Target, a UBC core domain-containing protein from Thraustochytriaceae (possibly one domain of it): MANVIVPRSFKLLEELEQGEKGGGVPANHAGFISYGLNDSEDITLSYWNASIIGPQNTALGDRIYSLKIYCDESYPDHPPLVTFITKINMNGVDQNTGRCAKMPGWNRDCSIATCLCYLREQMVRASKLQQPPENSEY

Starting nanobody: DVQLQESGGGLVQAGGSLRLSCAASGSLSSFLAVGWWRQAPGKEREFVARINKRGNTRLADSVKGRFTISIDSAENTLALQMNRLKPEDTAVYYCFAANSPVYWGQGTQVTVSS

Backbone model:
Amino acid sequence: MANVIVPRSFKLLEELEQGEKGGGVPANHAGFISYGLNDSEDITLSYWNASIIGPQNTALGDRIYSLKIYCDESYPDHPPLVTFITKINMNGVDQNTGRCAKMPGWNRDCSIATCLCYLREQMVRASKLQQPPENSEY
Amino acid sequence: DVQLQESGGGLVQAGGSLRLSCAASGSLSSFLAVGWWRQAPGKEREFVARINKRGNTRLADSVKGRFTISIDSAENTLALQMNRLKPEDTAVYYCFAANSPVYWGQGTQVTVSS
């Protein structure tokens, strides 16, 4: 009996379907996170766009953050490479490039949504930091 | 791709009112957030108002108490009610709908004369 291995493409196709339906996120993030492919014809499923609404009652509140995401050939063994397009002053985000540090505790059961939820949780901690002008971009 | 079309702009005297509308090719309730930005001549684009998917609203400080943002679910339209208009409100007003990516309309001109 052969072992069943969930291929990279199968996992990413499931994530695409969930992103299109607004699923894949816990209720406290539902309606504040969106993600999907950069190009619907990208058969490699490598390049993604995302948006996050900053947590309410924070300095980032109701700001819309655009992100780009890259999933390499070893995804989900490798985490996605996540980069903010919209400027943000937050621990773990390079202030010159918008590049995010790897999510702590990544494992192959995690997903793009996992990363985005993690980042939105970290935005609460950044609420005390002076933020760049709304909608400025790297 | 999502198509957004603004309407309701025009010329109005200071102290007057205008109501802007935005129609979308998709259901407005499906977006993460919908709202309005504006750009005055020679200035950077400026946030005006938004409603998120949960129904929470935010308005820029410069328009609080004067502008109201709403969605008519039955008509599938986003509206911006602008009262007590000032010459400083003169701008092109853009509708936006945020998913991944953010979509923008073509804009509608609002001109407030003294």

The site spans target strands carrying Ser34, Ser51, Ile53, Asp62 and Ile64, and loops carrying Phe32, Asn38 and Glu134. The nanobody meets it with its three binding loops (CDRs) and some framework residues. Numbering is sequential along each chain, and replacements are always in the binder. All structures and binding effects here are predictions, not measurements.

## Mutant 1

Problem: What happens on changing leucine 32 to glutamate, asparagine 52 to alanine and serine 100 to alanine?

Solution: Predicted binding weakens, and no reliable pose emerges. The binder's Leu32 lay against target Phe32 and Ile53, a greasy patch that may resist a charge. Its Ser100 hydrogen-bonded to target Ser34 and Gly36, while its Asn52 made little contact.

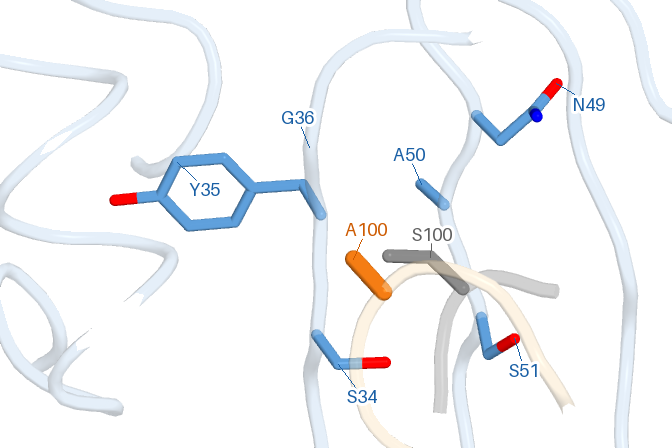
Serine 100 to alanine near target Ser34 and Gly36, with the old side chain gray, the new one orange and target residues blue. The close-ups each come from a single predicted structure, whose polar contacts are dashed; the discussion ignores those that don't recur across predictions.

## Mutant 2

Problem: How do asparagine 56 to glycine, alanine 98 to leucine and serine 100 to alanine fare?

Solution: The modelled interface deteriorates, leaving the pose uncertain. The binder's Ala98 rested on target Ile64, and its Asn56 only grazed target Gln56. Branched leucine might fit poorly, but the effects cannot be separated.

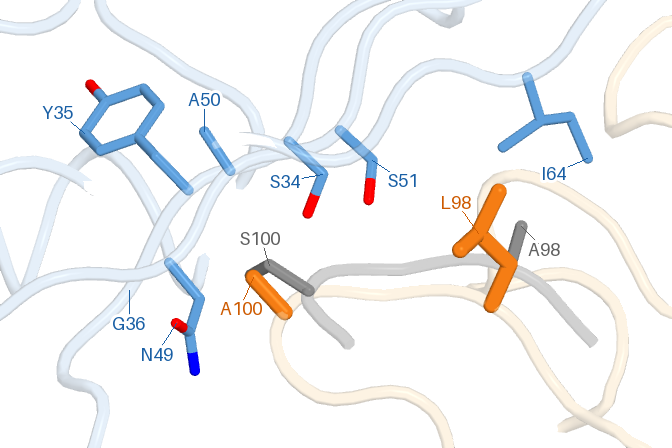
Serine 100 to alanine and alanine 98 to leucine, with target Ser34, Ser51 and Ile64.

## Mutant 3

Problem: What about alanine 98 to glutamine, serine 100 to alanine and proline 101 to arginine?

Solution: Computed binding goes up sharply, making this the best design so far. In CDR3, Gln98 keeps the contact with target Ile64, and its amide hydrogen-bonds to target Ser51 and Ser66. Where proline made no steady contact, Arg101 lies against target Asn38 and Asn49 and bonds to the Asn38 backbone. Ala100 gives up the hydroxyl but retains a backbone bond to target Ser34.

In CDR2, Asn52 and Asn56 gain bonds to target Asp62. The added polar contacts plausibly explain the gain, though no single replacement can be credited.

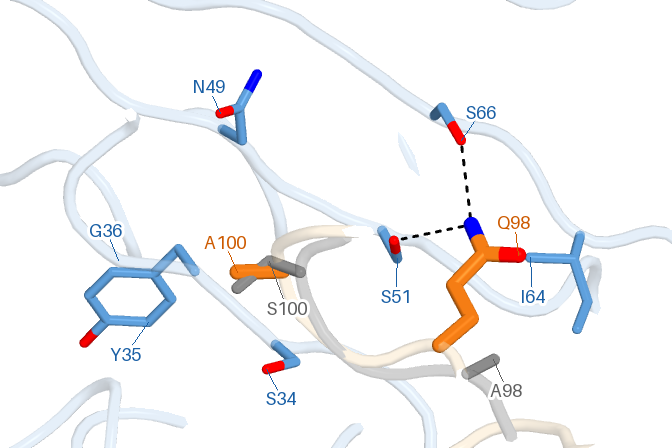
Serine 100 to alanine and alanine 98 to glutamine, with target Ser34, Ser51, Ile64 and Ser66.

## Mutant 4

Problem: Building on mutant 3, what follows from leucine 32 to alanine, asparagine 56 to aspartate and arginine 58 to asparagine?

Solution: The set is predicted to impair binding severely, with no dependable pose. Alanine offers less surface to target Phe32 and Ile53, aspartate may repel target Asp62, and asparagine cannot keep arginine's salt bridge to target Glu134.

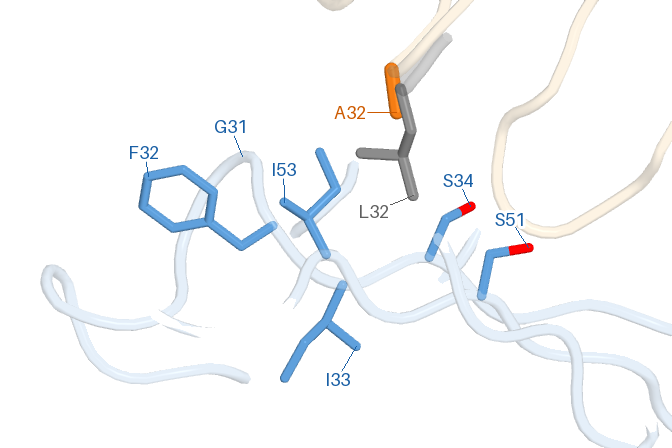
Leucine 32 to alanine, laid onto the earlier pose, near target Phe32 and Ile53.

## Mutant 5

Problem: What comes of arginine 58 to alanine, alanine 100 to threonine and arginine 101 to serine?

Solution: Computed binding drops steeply, and the binder cannot be placed with confidence. The short replacements probably cannot reach target Glu134 and Asn38 as the arginines did. Threonine may also crowd target Tyr35 and Asn49.

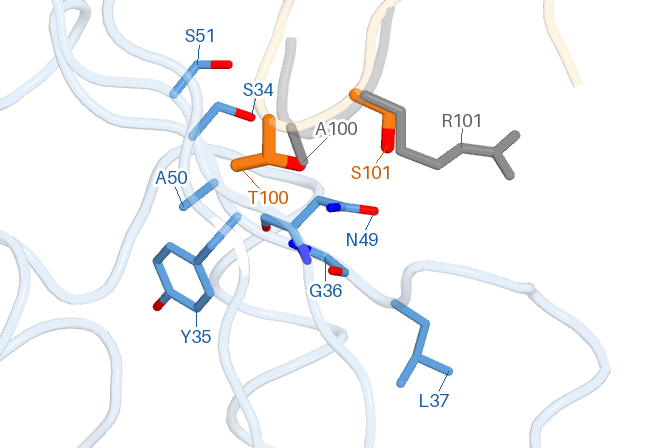
Alanine 100 to threonine and arginine 101 to serine, laid onto the earlier pose, near target Tyr35 and Asn49.

## Mutant 6

Problem: What is the effect of alanine 33 to glutamate, asparagine 52 to leucine and asparagine 56 to serine?

Solution: The modelled interface deteriorates greatly, and the nanobody docks differently. Its Ala33 grazed target Ile64, whereas Glu33 bonds to target Ser51. Both asparagines bonded to target Asp62, but Leu52 now meets target Ser34 and Ser56 bonds to the target's Lys21 backbone. New hydrogen bonds need not mean a better fit.

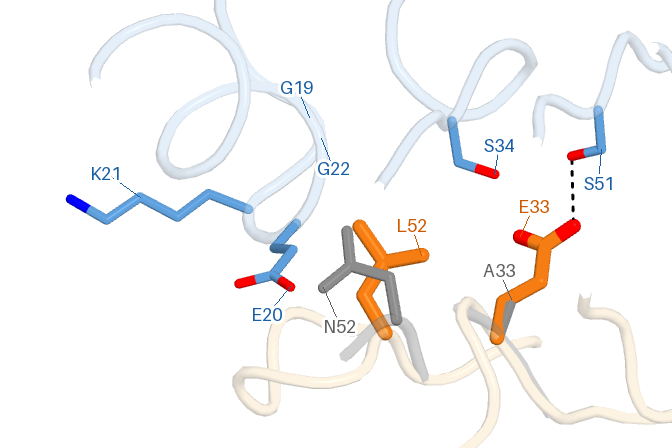
Asparagine 52 to leucine and alanine 33 to glutamate, with the old binder laid onto the new pose, near target Lys21, Ser34 and Ser51.

## Mutant 7

Problem: How does the design respond to arginine 58 to histidine and alanine 100 to lysine?

Solution: Predicted binding is much weaker, and the pose is unresolved. Histidine, shorter and mostly neutral, is a poor salt-bridge partner for target Glu134. Lysine may be too long for alanine's place against target Tyr35 and Asn49.

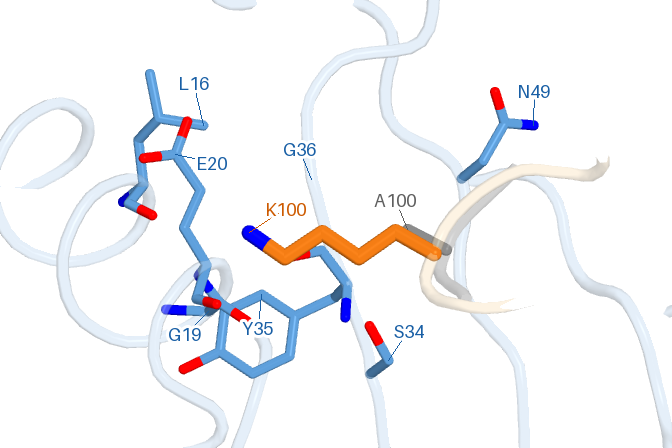
Alanine 100 to lysine, laid onto the earlier pose, near target Ser34, Tyr35 and Asn49.

## Mutant 8

Problem: What do asparagine 52 to leucine and asparagine 56 to serine do as a pair?

Solution: They are predicted to strengthen binding, and this becomes the best design so far. Leu52 trades a hydrogen bond to target Asp62 for packing against that residue, Ile53 and Ile64. Ser56 holds Asp62 through both backbone and side chain. Covering the isoleucines while keeping the acid paired seems to outweigh a lost bond between binder Arg50 and target Asn135.

Mutant 6 differs only by its Glu33, which pins that setback on the glutamate, at least alongside this pair.

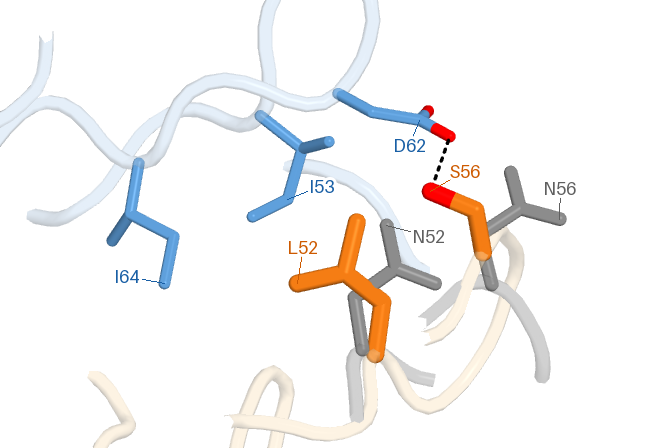
Asparagine 52 to leucine and asparagine 56 to serine, with target Ile53, Asp62 and Ile64.

## Mutant 9

Problem: Starting from mutant 8, what results from arginine 50 to methionine and leucine 52 to phenylalanine?

Solution: Computed binding falls a long way, without a trustworthy pose. Methionine cannot replace arginine's hydrogen bond to the target's Asp62 backbone, and a rigid ring may not fit leucine's place on target Ile53 and Ile64.

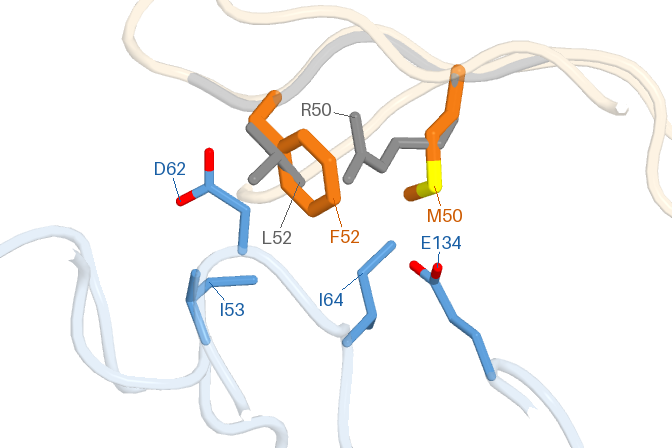
Leucine 52 to phenylalanine and arginine 50 to methionine, laid onto the earlier pose, near target Ile53, Asp62 and Ile64.

## Mutant 10

Problem: What if we change arginine 50 to histidine, arginine 58 to aspartate and arginine 101 to tyrosine?

Solution: Binding is predicted to weaken greatly, and no clear pose forms. The arginines engaged target Asp62, Glu134 and Asn38, respectively. The rings may miss those hydrogen bonds, while aspartate likely repels Glu134.

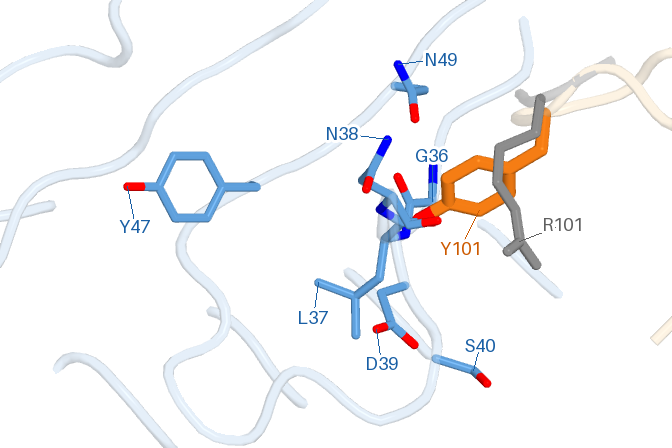
Arginine 101 to tyrosine, laid onto the earlier pose, near target Asn38 and Asn49.

## Mutant 11

Problem: Where do alanine 33 to leucine and arginine 54 to histidine lead?

Solution: The modelled interface deteriorates. Leu33 touches target Ile64, as alanine did. His54 stays on target Phe32 and bonds to Gln56, but leaves Gly31. Binder Leu52 loses target Ile64, perhaps displaced by the bulkier Leu33, and CDR3 loses some packing.

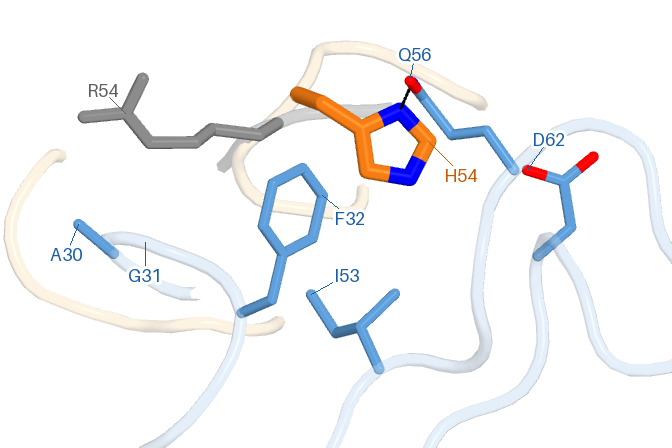
Arginine 54 to histidine, with target Gly31, Phe32 and Gln56.

## Mutant 12

Problem: How do leucine 52 to asparagine, serine 56 to lysine and asparagine 99 to tyrosine perform?

Solution: Computed binding goes down markedly. Asn52 only brushes target Ile53 and Asp62, and leaves Ile64. Despite its opposite charge, Lys56 merely rests on Asp62, without serine's hydrogen bonds. Tyr99 keeps the backbone bond to target Ser51 but loses packing on Ser34. New CDR3 contacts with Ser51 apparently do not compensate.

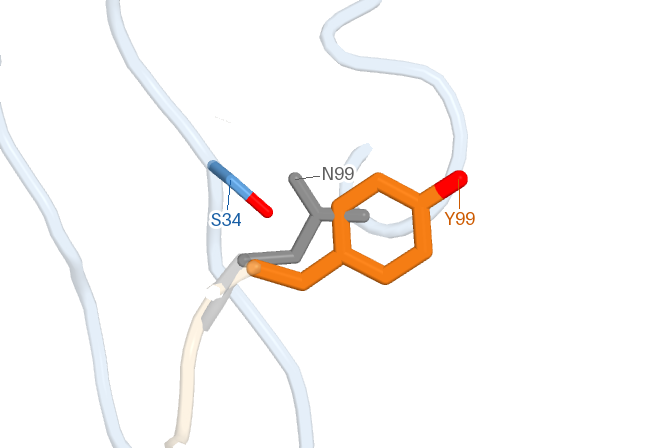
Asparagine 99 to tyrosine beside target Ser34.

## Mutant 13

Problem: What happens with arginine 50 to serine, serine 56 to aspartate and glutamine 98 to methionine?

Solution: These are predicted to impair binding heavily, and the pose is in doubt. Ser50 is probably too short to reach target Asp62, and Asp56 would confront it with a like charge. Methionine lacks the amide that bonded to target Ser51 and Ser66.

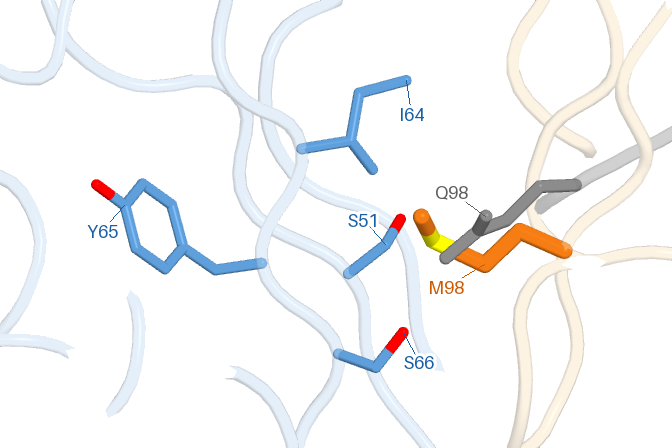
Glutamine 98 to methionine, with target Ser51, Ile64 and Ser66.

## Mutant 14

Problem: What follows from leucine 32 to glutamine, alanine 33 to lysine and arginine 58 to glycine?

Solution: Modelled binding weakens greatly, with no convincing pose. Polar groups replace nonpolar ones that lay against target Phe32, Ile53 and Ile64, and glycine cannot pair with target Glu134. Any of these could contribute.

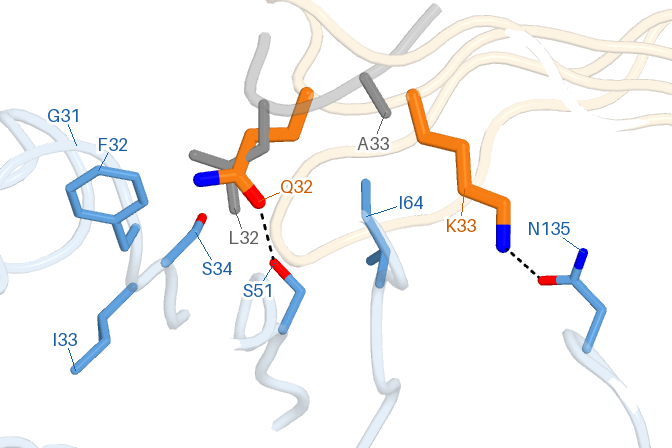
Leucine 32 to glutamine and alanine 33 to lysine, with target Phe32, Ser51 and Ile64.

## Mutant 15

Problem: What is the effect of leucine 32 to valine and glycine 55 to asparagine?

Solution: Computed binding goes down. The shorter valine only skims target Gly31, Ser34 and Ser51, losing Phe32, Ile33 and Ile53. Asn55 finds no steady partner where glycine grazed target Asp62. The lost packing is the likelier cause, suggesting that leucine's reach matters.

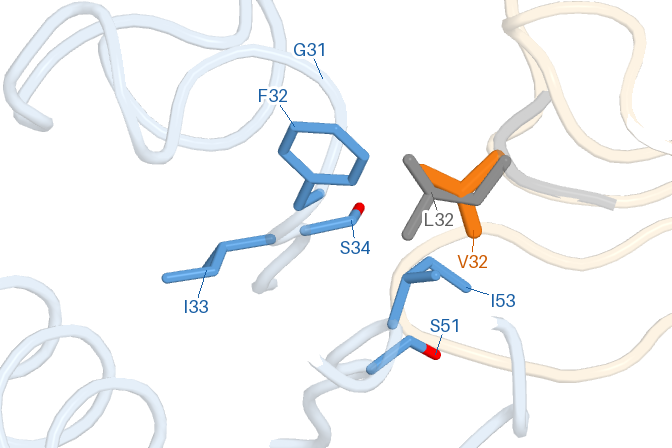
Leucine 32 to valine, with target Phe32, Ile33 and Ile53.

## What the target wants

Mutant 8 is the best overall, with a confidently modelled interface and predicted binding far stronger than at the start.

Final sequence: DVQLQESGGGLVQAGGSLRLSCAASGSLSSFLAVGWWRQAPGKEREFVARILKRGSTRLADSVKGRFTISIDSAENTLALQMNRLKPEDTAVYYCFAQNARVYWGQGTQVTVSS

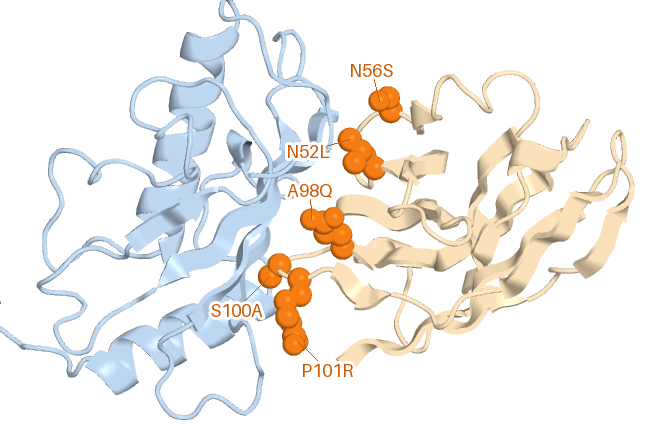
The final complex, with the target pale blue, the binder pale orange and side chains that differ from the start as orange spheres.

The predictions favor leucines at binder positions 32 and 52, covering target Phe32, Ile53 and Ile64, with a small alanine at 33. They favor binder Ser56 and Arg50 hydrogen-bonding to target Asp62, and binder Arg58 pairing with target Glu134. In CDR3, they favor Gln98 for target Ser51 and Ser66, Asn99 and a compact Ala100 making backbone bonds to the strands, and Arg101 reaching target Asn38.

They disfavor glutamate at binder position 33. Less certainly, since these replacements came in groups, they disfavor shorter or polar side chains at 32, bulk at 33 or 100, acids facing target Asp62 or Glu134, and loss of the interface arginines.